Biochemist: The feature that stands out on this face of RelE, a bacterial toxin, is an arginine on a β-strand, a positive charge with greasy neighbors. Here are the target and the starting antibody Fv, each chain numbered straight through from its first residue.
RelE target: MSYDLILTDNFKKEAKKLLKKYASLKLELAELGELLQENPTLGISLGNGVFKIRLAVASKNKGKSGGMRILYLVRIINQKIYLFSIFDKSEKESISAKDITEILKMKTFYNTKPTSKS
Starting Fv, HC and LC: VH: QVQLQQSGPGLVKPSQTLSLTCGISGDSVSSSYSAWNWLRQSPSRGLEWLGRTYYIYGWSNDYAVSMKSRITINPDTSRNQFSLQLNSVTPEDTAVYYCARSRRLGPLEYPLYIDVWGRGTLVTVSS VL: QSVLTQPPSASGTPGQRVTISCSGSSSNSGYGQVNWYQQVPGKPPKLLIYYNNKRPSGVSDRFSGSKSGTSASLAISGLQSEDEADYYCEAFEDGDDADVFGGGTKLTVL

This is the structural model for those sequences.
Amino acid sequence: MSYDLILTDNFKKEAKKLLKKYASLKLELAELGELLQENPTLGISLGNGVFKIRLAVASKNKGKSGGMRILYLVRIINQKIYLFSIFDKSEKESISAKDITEILKMKTFYNTKPTSKS
Amino acid sequence: QVQLQQSGPGLVKPSQTLSLTCGISGDSVSSSYSAWNWLRQSPSRGLEWLGRTYYIYGWSNDYAVSMKSRITINPDTSRNQFSLQLNSVTPEDTAVYYCARSRRLGPLEYPLYIDVWGRGTLVTVSS
Amino acid sequence: QSVLTQPPSASGTPGQRVTISCSGSSSNSGYGQVNWYQQVPGKPPKLLIYYNNKRPSGVSDRFSGSKSGTSASLAISGLQSEDEADYYCEAFEDGDDADVFGGGTKLTVL
């Protein structure tokens, strides 16, 4: 069973900055994409189908409180994974429940046209 | 197939340091697909994770909050093993101690599950 | 404070289905996927279920796992006397970088 991986506009915006800063990040993101498509619930559950992944980045100094954090939403009904945020833990301690709630209001998650609904 | 061989004394006096070693065959202590754990088990505490060491773009350790002040876990790449030192032991540290391998996937910063366990070493802390 | 709560005991008769629950309590960090371990007396624990519901090679399909919200469950169908053991759930806890184990469930086959 394979899920479709979708990058939101917010994820693309945040990732662009980090890809310029960390040369290896493109490879780690590609590997993560493959893992998530095979096992969408691999991450740490934050509730409501939202997950967090802790990503190690080769071009980043390990002594800086770890690597990147990626937030994603799994929609089982249409087998979609939405990567919606990425941030460097050394620059942002965490993401608030309010921020997650605001991101989850984005129409991208609700306007998908699946072939069936259940 | 991966096997873990534990060694170390079974009796330690209070206030001394508990030291155990876990030898690895069939894998490397520096493998980026593995993390190397110590756990213990007693009737009063059940199964308790103590800490881990692992190599992903450098060596890292994670320790249980309750153990951080007393515990050290070190890899030894030349001998392909890893060790546990637990300082200032009391009779409440009496337990069966296990070394164990966790699997890691690709670039993930945390292990996912434990798939190989050592046979266990009973360590008694008594005068 | 991170806690995985299991019932201390469970029982069933041969041929029956038994479930063992595992409930997570973590303030703001969340848990990773739930793993289950079987421990027969006198032996080390053995991986039974990983990634909430996956079976490693060599584990009977009588064992299955599930997770819904903060609650996970291990199910054992066709209960056999050899299933009498202690069962532990485990998950990674993100806030402390720790593996957290449930208190264990002693399964008795009547």
């Amino acid at each position: 069973m394979s899920y479709d991986l979708i990058l939101t506009d917010n994820f693309k915006k945040e990732a662009k900055k980090l890809l310029k800063k960390y040369a290896s990040l493109k490879l780690e993101l590609a590997e993560l994409g493959e893992l998530l498509q095979e096992n969408p619930t691999l991450g740490i559950s934050l509730g409501n189908g939202v997950f967090k992944i802790r990503l190690a980045v080769a071009s980043k100094n390990k002594g800086k409180s770890g690597g990147m954090r990626i937030l994603y939403l799994v929609r089982i009904i249409n087998q979609k994974i939405y990567l919606f945020s990425i941030f460097d833990k050394s620059e942002k301690e965490s993401i608030s429940a309010k921020d997650i709630t605001e991101i989850l209001k984005m129409k991208t998650f609700y306007n998908t046209k699946p072939t069936s609904k259940s | 197939q991966v096997q873990l061989q534990q060694s170390g004394p079974g009796l330690v006096k209070p206030s001394q340091t508990l030291s155990l070693t876990c030898g690895i065959s069939g894998d490397s202590v520096s493998s980026s697909y593995s993390a190397w754990n110590w756990l213990r088990q007693s009737p009063s505490r059940g199964l308790e994770w103590l800490g881990r060491t692992y190599y992903i773009y450098g060596w890292s350790n994670d320790y249980a909050v309750s153990m951080k002040s007393r515990i050290t876990i070190n890899p030894d790449t030349s001998r392909n093993q890893f060790s546990l030192q637990l300082n200032s032991v009391t009779p409440e540290d009496t337990a069966v101690y296990y070394c164990a391998r966790s699997r890691r996937l690709g670039p993930l910063e945390y292990p996912l599950y434990i798939d190989v366990w050592g046979r266990g070493t009973l360590v008694t802390v008594s005068s | 404070q991170s806690v995985l709560t299991q019932p201390p005991s469970a029982s069933g008769t041969p041929g029956q289905r038994v479930t063992i629950s595992c409930s997570g309590s973590s303030s703001n960090s969340g848990y990773g996927q739930v793993n289950w371990y079987q421990q027969v007396p006198g032996k080390p624990p053995k991986l039974l279920i990983y990634y909430n519901n996956k079976r490693p090679s060599g584990v009977s399909d009588r064992f299955s796992g599930s997770k819904s919200g903060t609650s996970a469950s291990l199910a054992i169908s066709g209960l056999q006397s050899e299933d009498e053991a202690d069962y532990y759930c485990e998950a990674f806890e993100d806030g402390d970088d720790a593996d957290v184990f449930g208190g264990g469930t002693k399964l008795t086959v009547l």
What does the Fv offer that arginine?

Structural biologist: Acids. RelE Arg54 is modelled in salt bridges with HC Glu109, LC Asp94 and LC Asp97. Around it, HC Tyr57 and the HC CDR3 loop cover a helix and neighboring residues, while LC residues lie near RelE Leu42 and Ile44. The structures are models, and whether each change helps or hurts binding is likewise a computed prediction that no experiment has confirmed.

Biochemist: Take HC tyrosine 57 to leucine with LC asparagine 52 to valine. Tyr57, in CDR2, hydrogen-bonds to RelE Glu28 and covers Ala56, Val57 and Ala58. LC Asn52 has no steady contact.

Structural biologist: The pair is computed to be strongly unfavorable, so the starting design remains the incumbent. The variant's pose is too uncertain to read new contacts from. One inference is that leucine, lacking tyrosine's aromatic ring and hydroxyl, cannot replace both its packing and its polar contact.

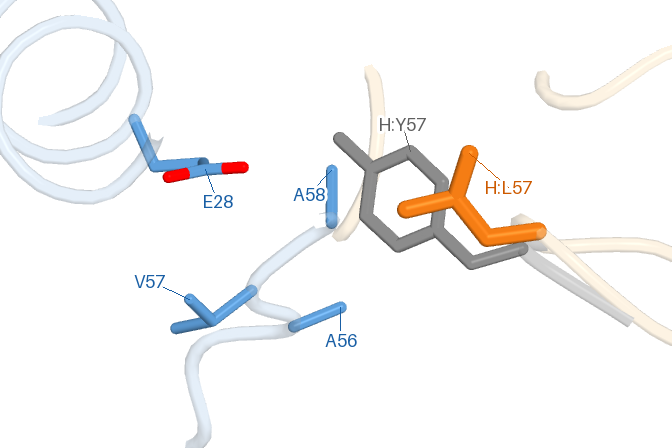
HC tyrosine 57 (gray) to leucine (orange), laid onto the earlier design's pose, with RelE Glu28, Ala56, Val57 and Ala58 in blue. Each close-up shows one of several predicted models, with close polar atoms joined by dashes; the text goes by what most predictions agree on, which may be fewer bonds.

Biochemist: Next, HC tyrosine 110 to histidine and LC asparagine 52 to aspartate. Tyr110, in CDR3, packs against RelE Ile44 and Arg54, and its side chain hydrogen-bonds to the backbone of Leu42.

Structural biologist: This variant is favored by the calculation and becomes the incumbent, carrying both replacements. His110 keeps the packing but not the hydrogen bond. Asp52 only grazes RelE Thr41, while the unchanged LC Gln33 gains hydrogen bonds to Asn39 and Thr41. Those gains may contribute, but the two replacements cannot be separated.

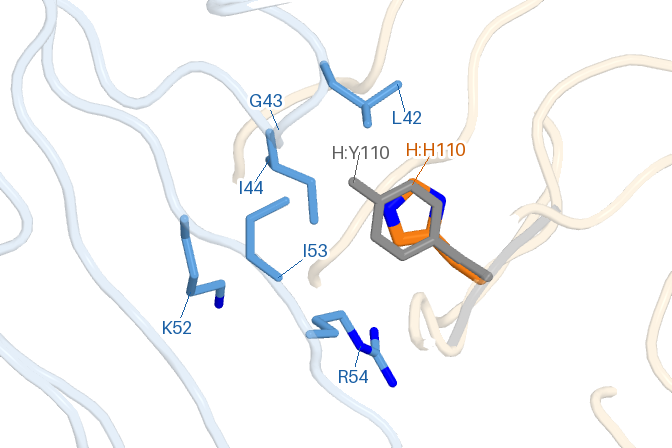
HC tyrosine 110 to histidine, with RelE Leu42, Ile44 and Arg54 among the residues drawn.

Biochemist: What about HC tyrosine 57 to aspartate, alongside HC proline 107 to threonine? In the incumbent, Tyr57 packs on RelE Ala56, Val57 and Ala58. Pro107, in CDR3, packs on Glu28, Glu31 and Leu55, and its backbone pairs with that of Ala56.

Structural biologist: It is predicted to be highly deleterious, and neither replacement is kept. Asp57 makes only slight contact with RelE Ala58 and Lys60. Thr107 keeps the backbone pairing but packs on Glu31 alone. Probably a small charged group is a poor cover for the nonpolar patch that tyrosine occupied.

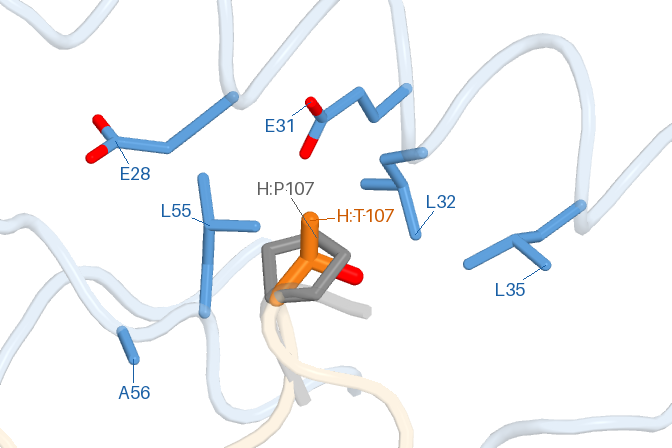
HC proline 107 to threonine, with RelE Glu28, Glu31, Leu55 and Ala56 among the residues drawn.

Biochemist: Now three together: HC tyrosine 57 to methionine, HC proline 107 to alanine, and LC aspartate 94 to threonine. The first two start from the contacts just described. LC Asp94, in CDR3, packs on RelE Ile44, forms salt bridges with Lys52 and Arg54, and hydrogen-bonds to Arg54 through its backbone.

Structural biologist: The calculation strongly disfavors the trio, and the incumbent stands. No reliable pose emerges, so the new contacts are unknown. The loss of a negative charge facing two basic residues is a plausible contributor, though nothing here isolates it.

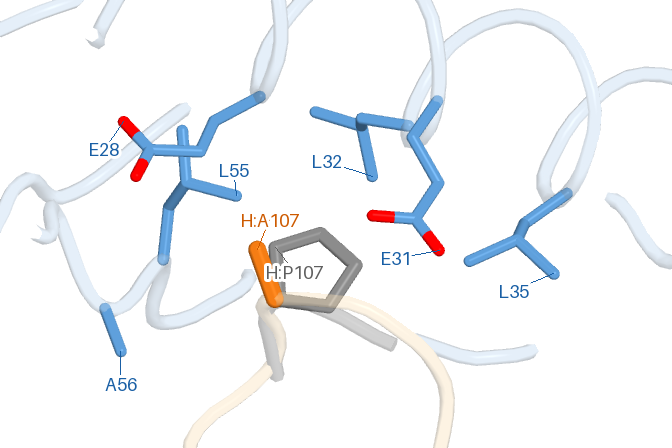
HC proline 107 to alanine, with RelE Glu28, Glu31, Leu55 and Ala56 among the residues drawn.

Biochemist: Consider LC aspartate 94 to leucine, with HC tyrosine 54 to phenylalanine and HC serine 60 to leucine. The two HC residues, both in CDR2, have no steady contact; Asp94 has the salt bridges and packing already described.

Structural biologist: That variant is predicted to be deleterious, and the incumbent is unchanged. The binder settles into a different pose. HC Phe54 now packs on RelE Arg54, and HC Leu60 on Arg54 and Ala56. LC Leu94 packs on Leu46 and keeps only a backbone hydrogen bond, to Lys52. The added nonpolar contact perhaps does not repay the lost charge pairing.

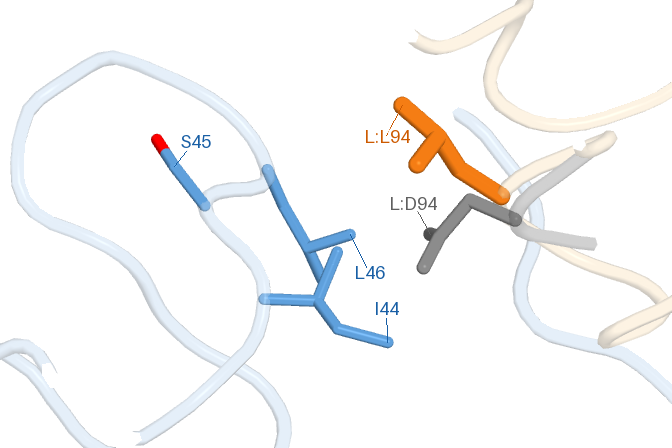
LC aspartate 94 to leucine, the old binder laid onto the new pose, with RelE Ile44, Ser45 and Leu46.

Biochemist: In LC CDR1, glycine 30 goes to asparagine and glutamine 33 to proline. Gly30 lightly touches RelE Ile44, Ser45 and Leu46. Gln33 hydrogen-bonds to Asn39 and Thr41 and packs on Thr41 and Leu42.

Structural biologist: Together they are computed to be favorable, and both join the incumbent. Asn30 packs on RelE Leu46, and Pro33 keeps its packing on Leu42 while giving up the hydrogen bonds. The larger side chain at 30 may help, but the contacts do not fully explain the gain.

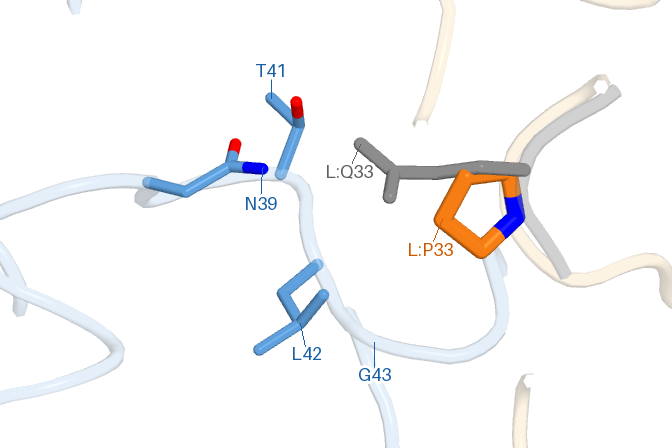
LC glutamine 33 to proline, with RelE Asn39, Thr41, Leu42 and Gly43.

Biochemist: Back to the arginine: HC glutamate 109 to threonine, plus LC phenylalanine 92 to leucine. Glu109 has a salt bridge and a backbone pairing with RelE Arg54, and packs on Arg54 and Ala56. Phe92 packs on Ile44 and Arg54.

Structural biologist: The pair is disfavored by the calculation, so neither is adopted. Thr109 retains the backbone pairing and packs on Arg54, Leu55 and Ala56, but the salt bridge is gone. Leu92 just brushes Ile44. HC Ser60 gains a hydrogen bond to the backbone of Lys64, apparently too little to offset a lost charge and a lost aromatic ring.

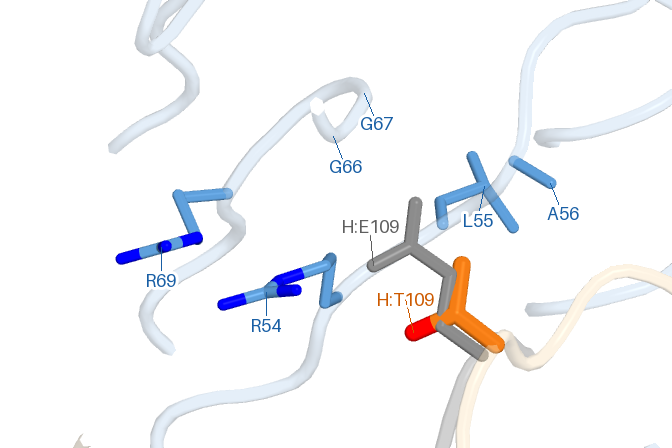
HC glutamate 109 to threonine, with RelE Arg54, Leu55, Ala56 and Arg69 among the residues drawn.

Biochemist: Suppose LC tyrosine 31 becomes phenylalanine, LC aspartate 52 tyrosine, and HC proline 111 serine. Tyr31 pairs backbone to backbone with RelE Ser45; Asp52 grazes Thr41, and Pro111 grazes Leu42.

Structural biologist: A strongly deleterious effect is predicted, and the incumbent holds. Phe31 loses the backbone pairing and makes faint contact with Ile44. Ser111 and Tyr52 touch what their predecessors touched, just as lightly. The lost pairing may matter, but these contacts do not account for so large a drop.

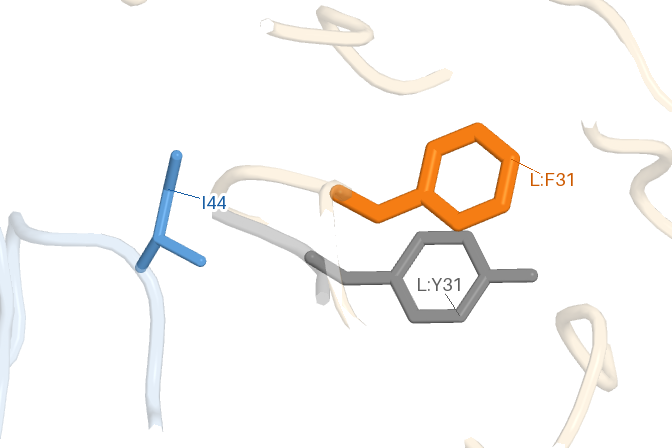
LC tyrosine 31 to phenylalanine, with RelE Ile44.

Biochemist: How does HC glutamate 109 to aspartate fare with LC tyrosine 31 to proline and LC glycine 32 to tyrosine? Glu109 and Tyr31 start with the contacts already given, and Gly32 barely meets RelE Gly43 and Ile44.

Structural biologist: Very unfavorably, by the computation; all three are dropped. Asp109 keeps the salt bridge and backbone pairing with RelE Arg54. Pro31 and Tyr32 pack on Ile44, and LC Tyr51 gains a hydrogen bond to the backbone of Leu42. But Tyr31's pairing with Ser45 disappears, as does packing by LC Asn30, Pro33 and Phe92. The bulk added at 32 may disturb that LC surface.

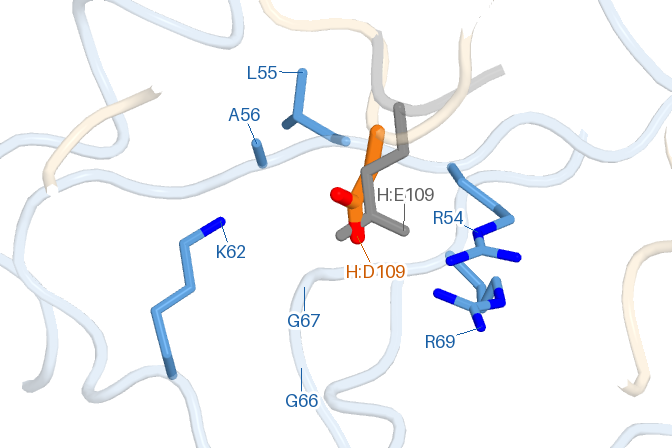
HC glutamate 109 to aspartate, with RelE Arg54, Leu55, Ala56 and Arg69 among the residues drawn.

Biochemist: HC proline 107 to arginine comes with LC glutamate 93 to aspartate. Pro107 still packs on RelE Glu28, Glu31 and Leu55 and pairs with the Ala56 backbone; LC Glu93 has no steady contact.

Structural biologist: The prediction is neutral, and the incumbent is kept as it was. Arg107 forms a salt bridge with RelE Glu31, packs on Glu28 and preserves the backbone pairing. It loses Leu55, and HC Glu109 no longer packs on Ala56. The new charge pairing perhaps balances the lost packing. Asp93 remains without steady contact.

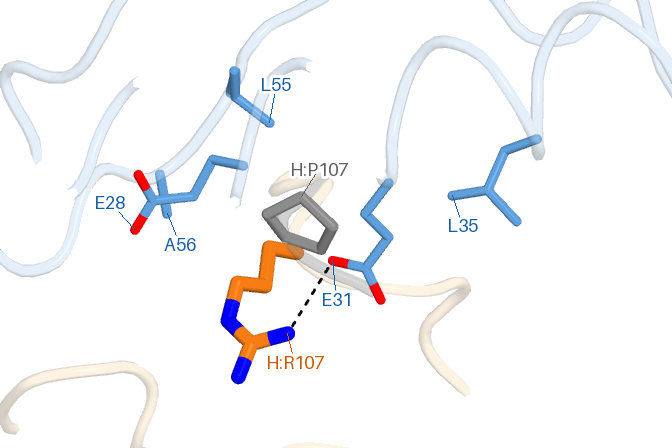
HC proline 107 to arginine, with RelE Glu28, Glu31, Leu55 and Ala56 among the residues drawn.

Biochemist: Then LC tyrosine 31 to asparagine and LC aspartate 52 to glycine, starting from Tyr31's backbone pairing with RelE Ser45 and Asp52's slight touch on Thr41?

Structural biologist: This one is computed to be unfavorable, leaving the incumbent in place. Asn31 retains the pairing with Ser45, and Gly52 has no steady contact. The listed contacts hardly explain the decline; loss of tyrosine's aromatic bulk is only a possibility.

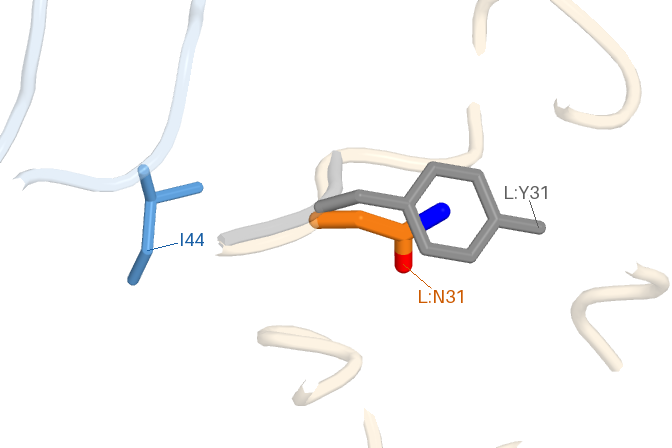
LC tyrosine 31 to asparagine, with RelE Ile44.

Biochemist: Two more in HC CDR3: leucine 105 to valine and glutamate 109 to leucine. Leu105 packs on RelE Leu35 and Leu42, and Glu109 holds Arg54 as before.

Structural biologist: The calculation disfavors them as a pair, so both are set aside. Val105 reaches Leu35 but not Leu42. Leu109 keeps the backbone pairing and packs on Arg54, Leu55, Ala56 and Lys64, without a salt bridge. HC Tyr57 also loses its hydrogen bond to Glu28. A nonpolar side chain probably cannot replace an acid beside Arg54.

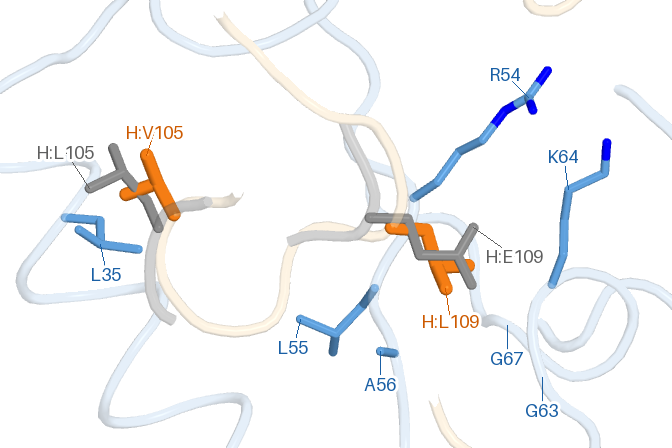
HC leucine 105 to valine and HC glutamate 109 to leucine, with RelE Leu35, Arg54, Ala56 and Lys64 among the residues drawn.

Biochemist: Try HC leucine 105 to serine, HC proline 107 to asparagine and HC proline 111 to threonine. Their starting contacts are Leu35 and Leu42 for Leu105, the helix glutamates, Leu55 and Ala56 for Pro107, and a light touch on Leu42 for Pro111.

Structural biologist: The trio is predicted to be beneficial, and all three enter the incumbent. Ser105 still packs on RelE Leu35. Asn107 keeps its backbone pairing with Ala56 and packs there, leaving Glu28, Glu31 and Leu55. Thr111 packs on Leu42. Nearby, HC Leu108 gains Leu32, and HC His110 gains Gly43 and a hydrogen bond to the Leu42 backbone, while Glu109 loses its packing on Ala56. The neighbors' gains may outweigh the losses, with no single replacement isolated.

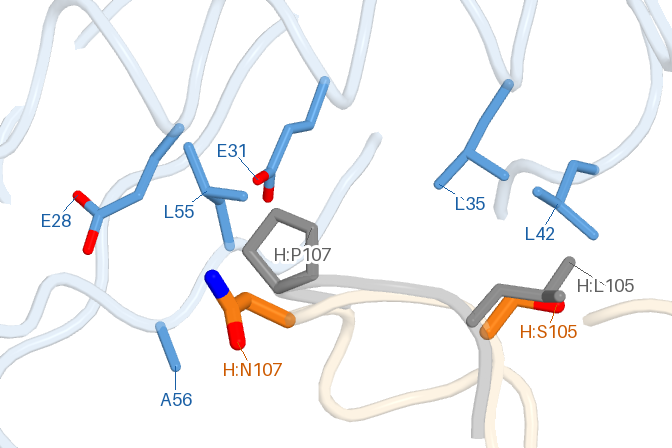
HC leucine 105 to serine and HC proline 107 to asparagine, with RelE Glu31, Leu35, Leu42 and Ala56 among the residues drawn.

Biochemist: And HC serine 60 to asparagine with HC threonine 111 to tryptophan? Ser60 now hydrogen-bonds to the backbone of RelE Lys64, and Thr111 packs on Leu42.

Structural biologist: It is strongly disfavored by the calculation, and the incumbent stays. Asn60 only skims Gly63 and Lys64, and Trp111 finds no steady contact. HC Asn107 gains a hydrogen bond to Glu31, and Glu109 packs on Leu55 and Ala56 but loses its salt bridge with Arg54. HC Ile56 and Leu108 lose packing too. Tryptophan's bulk may be hard to accommodate here.

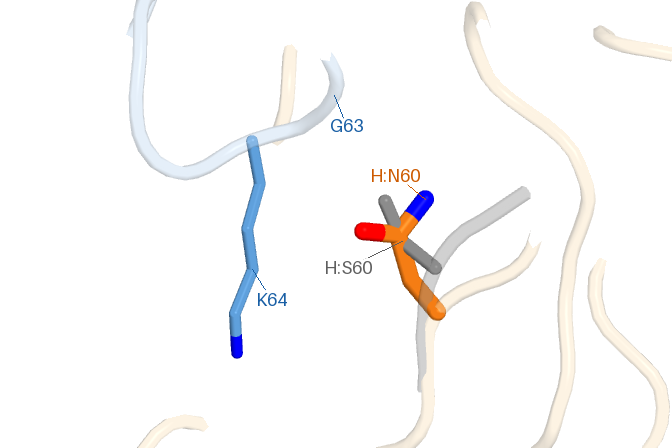
HC serine 60 to asparagine, with RelE Gly63 and Lys64.

Biochemist: Where does that leave the design?

Structural biologist: The overall best is the incumbent carrying HC Ser105, Asn107, His110 and Thr111 with LC Asn30, Pro33 and Asp52. It is predicted to be far better than the start.
Final Fv, HC and LC: VH: QVQLQQSGPGLVKPSQTLSLTCGISGDSVSSSYSAWNWLRQSPSRGLEWLGRTYYIYGWSNDYAVSMKSRITINPDTSRNQFSLQLNSVTPEDTAVYYCARSRRSGNLEHTLYIDVWGRGTLVTVSS VL: QSVLTQPPSASGTPGQRVTISCSGSSSNSNYGPVNWYQQVPGKPPKLLIYYDNKRPSGVSDRFSGSKSGTSASLAISGLQSEDEADYYCEAFEDGDDADVFGGGTKLTVL

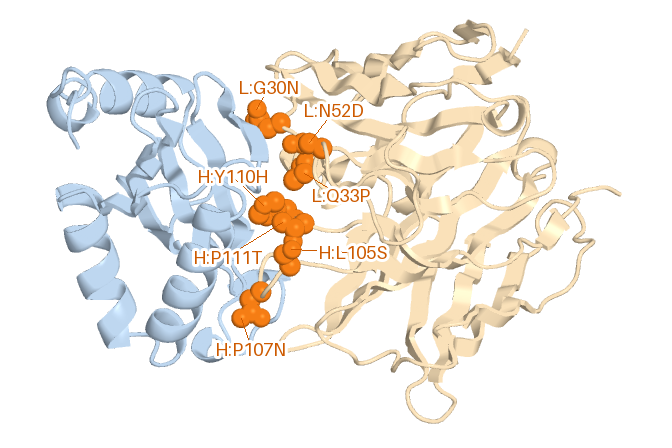
The whole final complex, RelE pale blue and the Fv pale orange, with side chains that differ from the start as orange spheres.

Biochemist: So what does this target want from a binder?

Structural biologist: The predictions favor acids around RelE Arg54. Keep glutamate at HC 109: threonine, leucine and even aspartate appear only in disfavored variants, though always with other replacements. Keep aspartate at LC 94, where threonine and leucine share that fate and that caveat.

Keep an aromatic tyrosine at HC 57 over Ala56, Val57 and Ala58; leucine, aspartate and methionine all coincide with large predicted losses. Tyrosine at LC 31 and phenylalanine at LC 92 also look worth keeping, on less clear evidence.

HC 107 is more tolerant. Its backbone pairing with Ala56 persists in every variant with a readable pose, arginine is neutral in its pair, and asparagine belongs to a favored trio. Histidine at HC 110, and the small polar serine and threonine at HC 105 and 111, also arrive in favored combinations. Avoid stripping acids from Arg54, trading Tyr57 for a nonaromatic residue, or forcing tryptophan into HC 111, remembering that none of these effects is fully isolated.